The target is a DUF4864 domain-containing protein from Alphaproteobacteria. The site considered here spans a helical patch, nearby loops and a stretch of beta sheet.

Target sequence: MKHMFRWVAVGLLMGLCATTAGAQGDPAQATVKRVIQEQLSAFAQGDKTGAYSYAAPVIQQRFSNPDIFMQMVTSGYPALISPKIVDFKDYEIRGGRVEQDVMIIASDGSAWMAHYSLQQMEDGLWRISGCWLEKLPGGFV

The starting minibinder, 65 residues long: SLEELFAELEEAVAQGDDDRIEELAKQIHEAFQNADREEAEKNQPKMYDMYADYIVPLIRKRKAQ

A model of the two together, with the target as the first chain:
């Protein structure tokens, strides 16, 4: 067997370290923002399978298919269905987790702060591991 | 409190009282929406359990009728 490229693998080790310097913070938040925006778009289009695909395993284990997941969303989180305004606020990054606050004006005019939690998967994709809605004071009748 | 409401929910489930389950779920949801971040994060797993184990099945049961 001819294995002439064993020493080539040693040479590649020297070039590894410098490529990650520019990926800090802002790229992760931009990706998380896009994931949230895409799930909200899927909700608005009735794309159950698409919406479900953005959920992290911890959510998918509890809601075992897209139909069950969407029944939970429509019954417990209706403010996320076709909101009038979606305004991204502060965020925090903690290792492979991001917390992202999103101000939402729901279709009925009510105001909410959506507190999203996301986890980075082994393949580098971000998925939503939780969302809770804080009702904002806000004067809609 | 949320802990007290979840305890009442478990009791209603054990009794098979579907109307009480639905009423408690509304109260729990309203209390959760007004919780601070620490309380909400602590109870978020229980909220998902409530929907997965009780509320979604109840919705599906009523649609089948």
């Amino acid at each position: 067997m001819k294995h002439m490229f064993r020493w080539v693998a040693v040479g590649l080790l020297m070039g590894l370290c410098a490529t990650t310097a520019g990926a800090q913070g802002d790229p992760a938040q931009a990706t998380v923002k896009r994931v949230i925006q895409e799930q909200l778009s899927a909700f608005a289009q009735g794309d159950k399978t698409g919406a479900y695909s953005y959920a992290a395993p911890v959510i998918q284990q509890r809601f075992s298919n897209p139909d069950i997941f969407m029944q939970m969303v429509t019954s417990g989180y209706p403010a996320l269905i076709s909101p009038k305004i979606v305004d991204f606020k502060d965020y925090e990054i903690r290792g492979g987790r991001v917390e992202q606050d999103v101000m939402i004006i729901a279709s009925d005019g009510s105001a909410w702060m959506a507190h999203y939690s996301l986890q980075q998967m082994e393949d580098g994709l971000w998925r939503i591991s939780g969302c809770w809605l804080e009702k904002l004071p806000g004067g809609f009748v | 409190s949320l802990e007290e409401l979840f305890a009442e929910l478990e009791e209603a489930v054990a009794q098979g009282d579907d109307d009480r389950i639905e009423e408690l779920a509304k109260q729990i949801h309203e209390a959760f929406q007004n919780a601070d971040r620490e309380e909400a994060e602590k109870n978020q797993p229980k909220m998902y359990d409530m929907y997965a184990d009780y509320i979604v099945p109840l919705i599906r049961k009523r649609k089948a009728q």

The binder meets the site with its second and third helices. Its Tyr48, Tyr51, Ala52 and Val56 cover the patch around the target's Phe63 and Met72, while its Phe32, Arg37 and Ala40 gather around Trp132 on the target's sheet. Each design adds mutations to the reference, meaning the best design so far. All structures, gains and losses described here are computational estimates, not measurements.

## Design 1: D49W/A52W

Two residues on binder helix 3 become tryptophan. Asp49 forms a salt bridge with the target's Arg62, and Ala52 rests against the target's Phe63.

Computed binding drops sharply, and no reliable pose emerges. Losing the charge pair and forcing a large ring into alanine's space are both plausible causes.

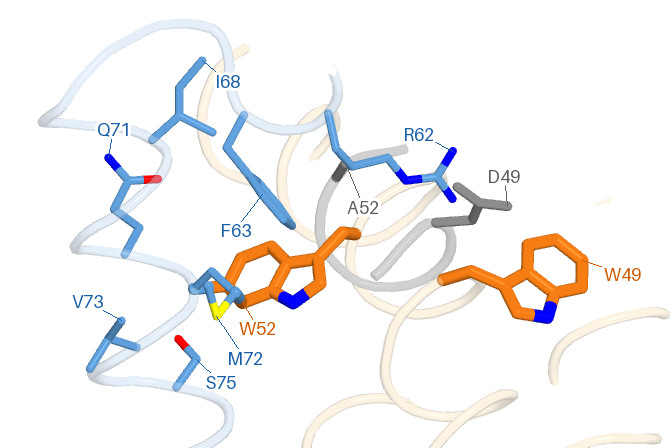
A52W and D49W near the target's Arg62, Phe63 and Met72, with old side chains in gray, new ones in orange and target residues in blue. Dashes in these pictures mark polar contacts in a single prediction; a bond that most other predictions lack is treated as absent in the text.

## Design 2: H29K/R60M

His29, on binder helix 2, lies against the target's Gly76 and hydrogen-bonds to its backbone. Arg60, on helix 3, only grazes the target's Ile68 and Gln71.

Predicted affinity is higher, and this becomes the reference. Lys29 stays against Gly76 but bonds to the backbone of the target's Ser75, while Met60 makes no lasting contact. A flexible amine may suit these backbone carbonyls, though either mutation could be responsible.

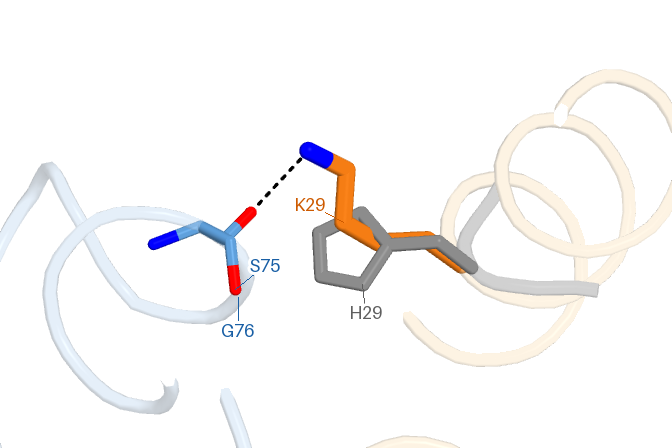
H29K beside the target's Ser75 and Gly76.

## Design 3: R37E/A40N

Early in helix 3, Arg37 forms a salt bridge with the target's Asp101 and a hydrogen bond with its His115. Both Arg37 and Ala40 touch the target's Trp132.

The design ranks worse. Glu37 and Asn40 still reach Trp132, but the links to Asp101 and His115 disappear. Placing an acid near Asp101 probably turns attraction into repulsion.

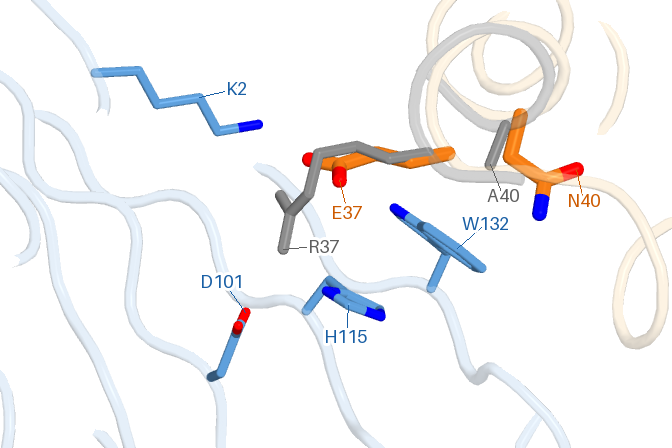
R37E and A40N with the target's Asp101, His115 and Trp132.

## Design 4: N34E/I59H

Both positions lie at the rim of the interface. Asn34, on helix 2, brushes the target's Lys135, and the binder's Ile59, on helix 3, brushes the target's Gln71 and Ser75.

The predicted loss is large, and the binder cannot be placed with confidence. Such light original contacts do not explain a change this big.

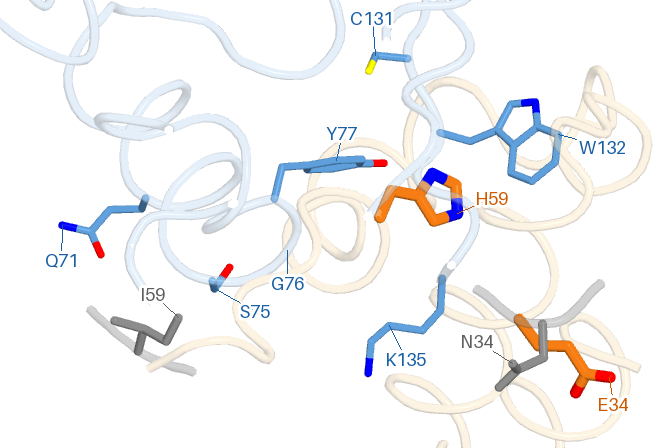
I59H and N34E laid onto the earlier design's pose, with the target's Gln71, Ser75 and Lys135.

## Design 5: Q44S/A52Q/M60I

Along helix 3, Gln44 lightly touches the target's Cys131 and Trp132, and Ala52 sits against the target's Arg62 and Phe63. Met60 has no stable partner.

This design is predicted to bind far more weakly, with no dependable pose. As in design 1, a larger residue at 52 may crowd Phe63, but neither design tests that alone.

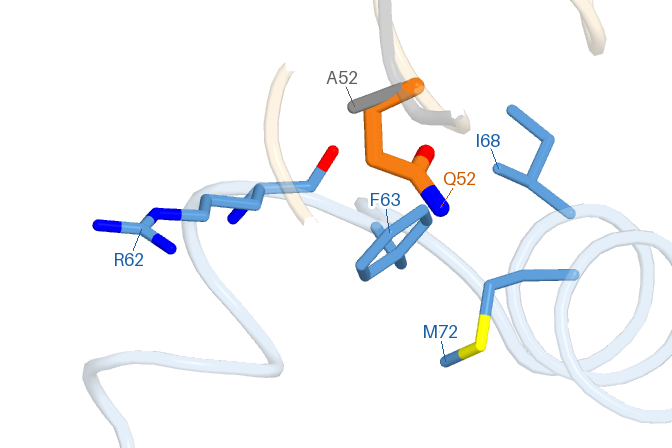
A52Q laid onto the earlier design's pose, near the target's Arg62 and Phe63.

## Design 6: Y48L/M60Q

Tyr48, midway along helix 3, contacts the target's Ile59, Phe63, Tyr77 and Gly130 and hydrogen-bonds to its Cys131 backbone. The binder's Met60 holds on to nothing consistently.

Computed binding goes up, and both mutations join Lys29 in the reference. Leu48 keeps only the contact with the target's Ile59, while Gln60 settles against the target's Gln71. The shorter contact list at 48 offers no obvious explanation. Leucine may fit with less strain, or the benefit may come from Gln60.

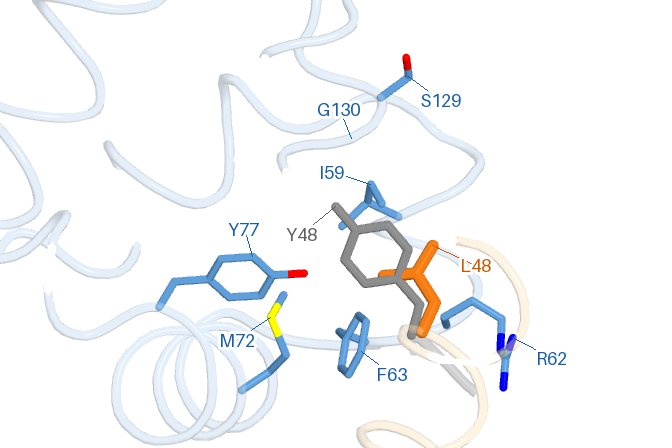
Y48L among the target's Ile59, Phe63, Tyr77 and Gly130.

## Design 7: D36I/Q60F

Asp36, in the loop between helices 2 and 3, skims the target's Trp132. Gln60 leans on the target's Gln71. Both become hydrophobic.

Predicted affinity is much lower, and the pose is uncertain. Aspartate often stabilizes the start of a helix, so its removal may unsettle helix 3. Phenylalanine may also be a poor partner for polar Gln71.

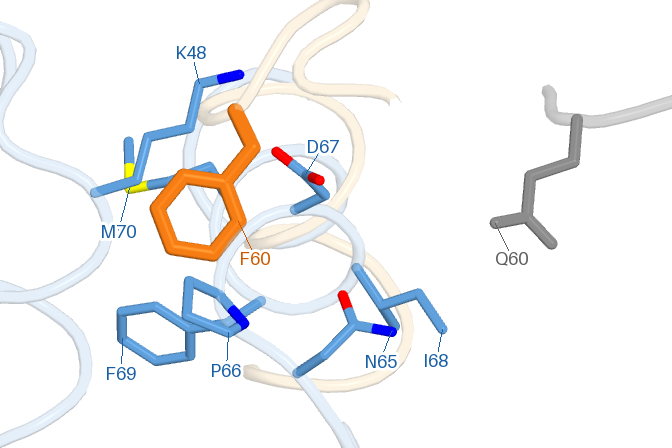
Q60F laid onto the earlier design's pose, near the target's Asp67, Ile68 and Phe69.

## Design 8: A40F/Q60N

Ala40, next to the target's Trp132, gains an aromatic ring. Gln60, next to the target's Gln71, is shortened by one carbon.

The result is a predicted loss. Phe40 touches the target's Cys131 and Trp132, Asn60 hydrogen-bonds to Gln71, and new polar links form to the target's Glu99 and Ser129. However, the binder's Phe32 and Arg37 both leave Trp132, and Arg37 loses its bond to the target's His115. The new ring seems to displace useful neighbors.

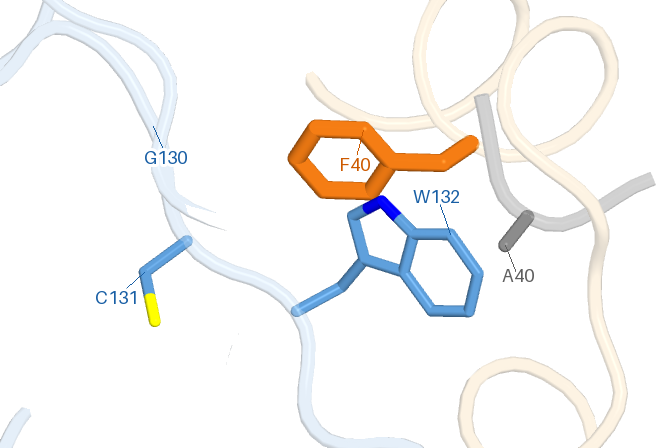
A40F beside the target's Gly130, Cys131 and Trp132.

## Design 9: L48Y/D49Y

Leu48, which touches the target's Ile59, returns to tyrosine. Asp49, the salt-bridge partner of the target's Arg62, becomes tyrosine too.

The pair ranks far worse. Tyr48 contacts the target's Ile59 and Phe63, and Tyr49 lies against Arg62 without pairing with its charge. The missing salt bridge is a likely cost, perhaps added to that of undoing Y48L.

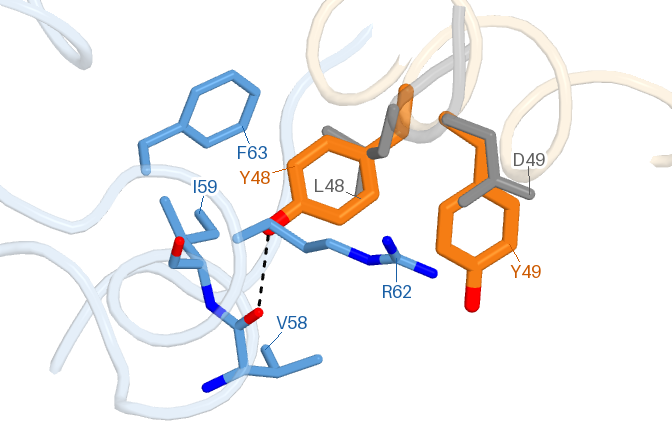
L48Y and D49Y with the target's Ile59, Arg62 and Phe63.

## Design 10: Y51N/I59M/K63R

Tyr51, on helix 3, spreads across the target's Phe63, Met72, Ser75 and Gly76. Farther along, the binder's Ile59 just reaches the target's Gln71 and Ser75, and its Lys63 grazes Gln71.

Computed binding falls steeply, leaving no trustworthy pose. The small, polar Asn51 is the leading suspect, since the other mutations are conservative and peripheral.

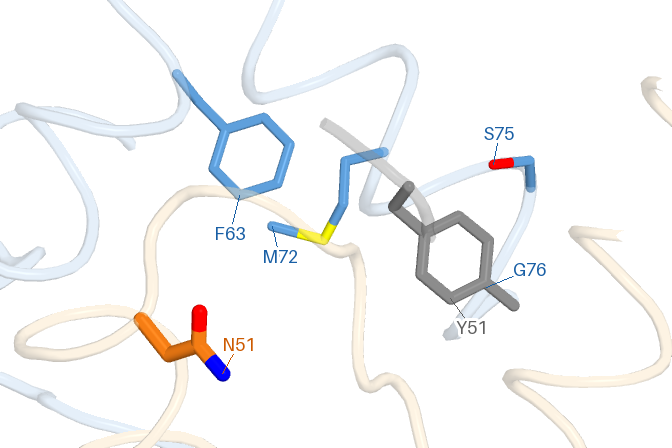
Y51N laid onto the earlier design's pose, with the target's Phe63, Met72, Ser75 and Gly76.

## Design 11: I55Y/I59V

These two isoleucines on binder helix 3 make only glancing contacts, Ile55 with the target's Ser75 and Ile59 with its Gln71 and Ser75.

The design is predicted to bind much more weakly. Tyr55 now presses on Ser75, the binder's Tyr51 loses that contact, and Val59 has no regular partner. The added ring may compete with Tyr51, although these modest shifts hardly account for the size of the loss.

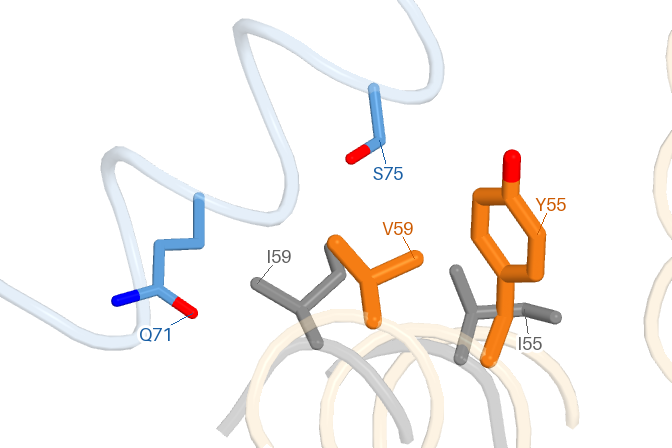
I55Y and I59V opposite the target's Gln71 and Ser75.

## Design 12: A35W/Y51Q

Ala35, in the binder's loop, sits at the edge of the target's Trp132. Tyr51 covers the target's Phe63, Met72, Ser75 and Gly76.

A large predicted loss follows. Trp35 finds no stable contact, Gln51 keeps only Phe63 and Met72, and the binder's Val56 slips off the target's Ile68. Together with design 10, this suggests that an amide cannot replace the broad ring at 51.

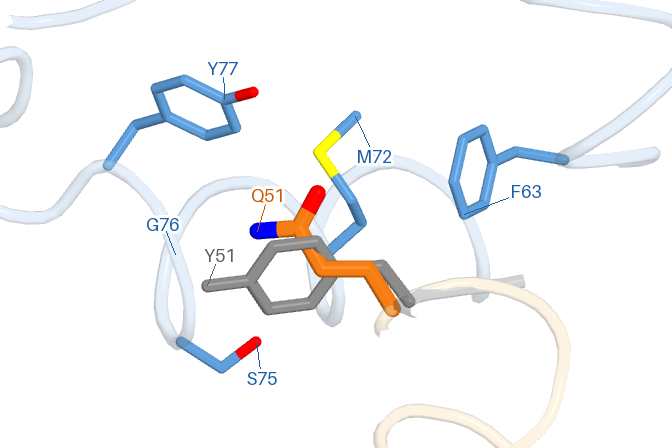
Y51Q with the target's Phe63, Met72, Ser75 and Gly76.

## Design 13: Q33D/A40Q/Q44Y

All three positions face the target's sheet. Gln33, on helix 2, touches the target's Trp112 and shares a backbone-to-backbone hydrogen bond with its Lys135. Ala40 touches the target's Trp132, and Gln44 bonds to the target's Cys131 backbone.

This design is predicted to bind more tightly and becomes the reference. Asp33 preserves the old contacts. Gln40 hydrogen-bonds to the target's Trp132 and Leu133 backbone and touches its Glu134. Tyr44 keeps the Cys131 bond while lying along the target's Gly130 to Trp132.

Elsewhere, the binder's Glu41 replaces Arg37 against Trp132, Lys29 moves its bond to the target's Gly76, and Leu48 leaves the target's Ile59. Fuller coverage of the strand probably helps, though no single mutation can take the credit.

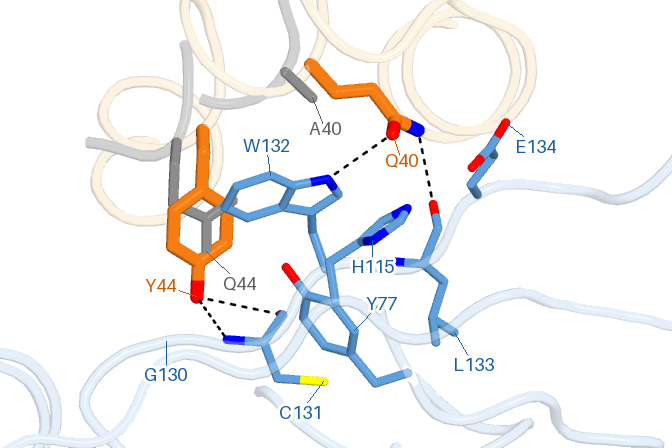
Q44Y and A40Q along the target's Gly130, Cys131, Trp132, Leu133 and Glu134.

## Design 14: E41D/Q60E

In the new reference, Glu41 on helix 3 rests on the target's Trp132, and Gln60 hydrogen-bonds to the target's Gln71.

Predicted affinity is far lower. Asp41 scarcely reaches Trp132, Glu60 loses the hydrogen bond, and the binder's Ile59 comes off Gln71. Even similar side chains differ in ways that may matter here: aspartate is shorter and less suited to helices than glutamate, and glutamate lacks glutamine's hydrogen-bond donor.

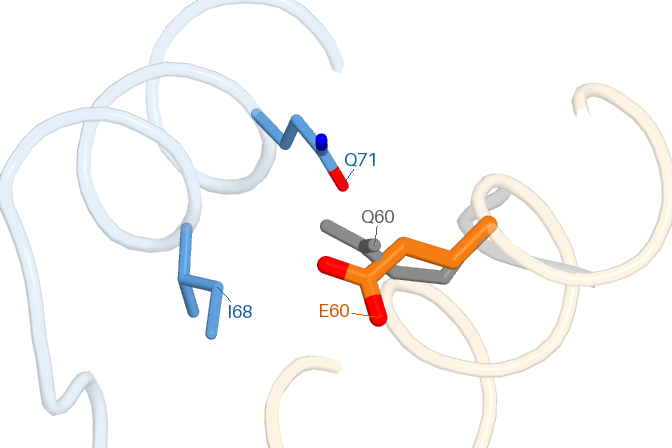
Q60E near the target's Ile68 and Gln71.

## Design 15: D33W/E41Y

Two binder acids become aromatic. Asp33 contacts the target's Trp112 and Lys135 backbone, and Glu41 contacts the target's Trp132.

Computed binding goes down a long way. Those contacts survive, and Trp33 adds the target's Leu133, but the binder's Lys29 leaves the target's Gly76 for Ser75. The rings may shift helix 2, or the lost charges may matter; the contacts do not settle it.

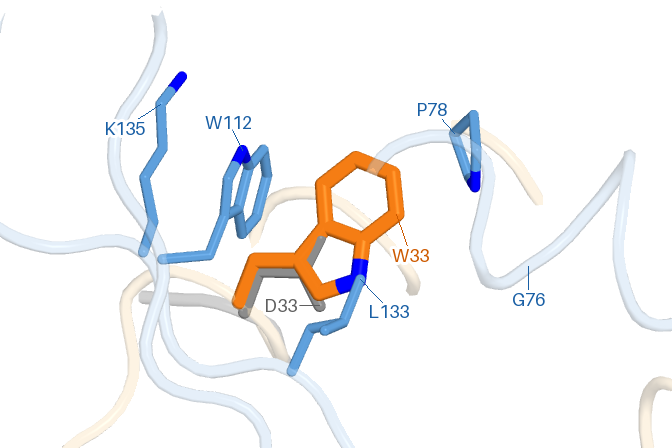
D33W with the target's Trp112, Leu133 and Lys135.

## Design 16: K29R/V56I

Lys29 touches the target's Gly76 and bonds to its backbone. Val56, on helix 3, nestles among the target's Ile68, Gln71 and Met72.

The design ranks worse. Arg29 keeps lysine's contacts and adds the target's Tyr77, while Ile56 adds the target's Phe63. Yet the binder's Tyr51 loses the target's Ser75, and the binder's Ile59 loses Gln71. Extra bulk at 56 may lift these neighbors away from the target's helix.

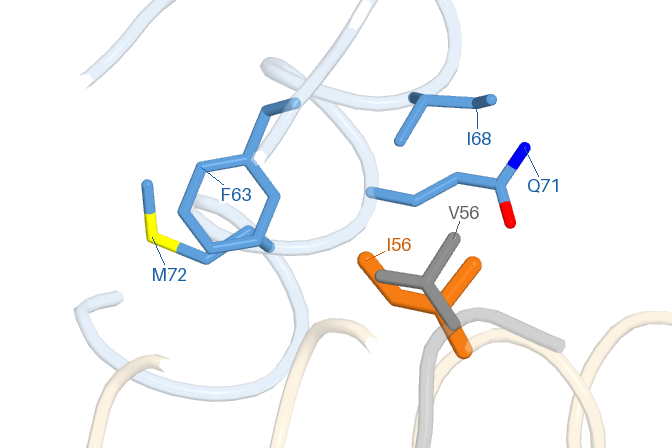
V56I among the target's Phe63, Ile68, Gln71 and Met72.

## Design 17: D33Q/V56I

Asp33, beside the target's Trp112 and Lys135, reverts to glutamine. Val56, against the target's Ile68, Gln71 and Met72, again becomes isoleucine.

The predicted loss is large. Gln33 keeps the same partners, Ile56 trades Gln71 for the target's Phe63, and Lys29 shifts its bond from the target's Gly76 to Ser75. Isoleucine may again fit poorly. An acid at 33 might also benefit from nearby Lys135, though no salt bridge appears.

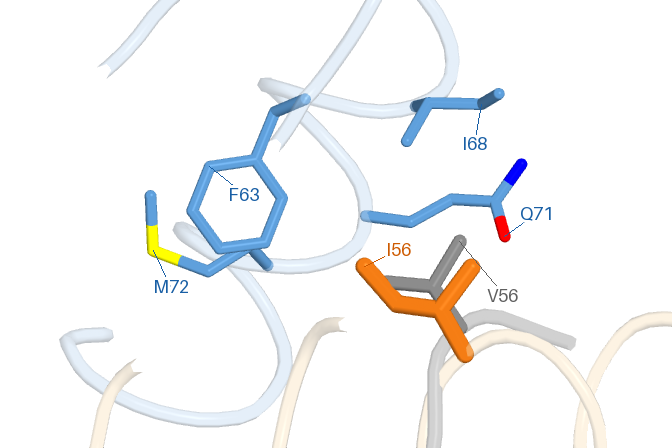
V56I with the target's Phe63, Ile68, Gln71 and Met72.

## What this target wants

The best overall is design 13, which carries H29K/Q33D/A40Q/Q44Y/Y48L/R60Q. It ranks far better than the start, and its interface is predicted with confidence.

Final sequence: SLEELFAELEEAVAQGDDDRIEELAKQIKEAFDNADREEQEKNYPKMLDMYADYIVPLIQKRKAQ

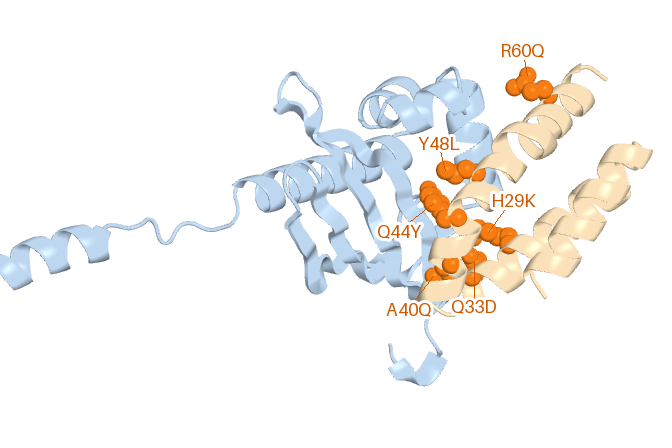
The whole final complex, with the target in pale blue, the binder in pale orange and side chains that differ from the start as orange spheres.

Because every design changes several residues, preferences at single positions remain inferences. Along the target's sheet, the predictions favor side chains that combine packing with hydrogen bonds to the backbone: glutamine at binder position 40 and tyrosine at 44. The binder's Phe32 and Glu41 complete the setting around the target's Trp132, and its Asp33 sits against the target's Trp112.

Over the helical patch, they favor a broad aromatic ring at binder position 51, surrounded by the more compact Leu48, Ala52 and Val56. Charges are best matched, with the binder's Arg37 facing the target's Asp101 and its Asp49 facing the target's Arg62. At the margins, the binder's Lys29 and Gln60 supply hydrogen bonds to the target's Gly76 and Gln71, and its Ile59 is worth keeping.

The predictions argue against breaking those salt bridges, shrinking Tyr51 or Glu41, enlarging positions 52, 55 or 56, and placing aromatic rings at 33, 40, 41 or 60. Extra contacts are not enough on their own: several bulkier side chains touch more of the target, yet their designs lose neighboring interactions and rank worse.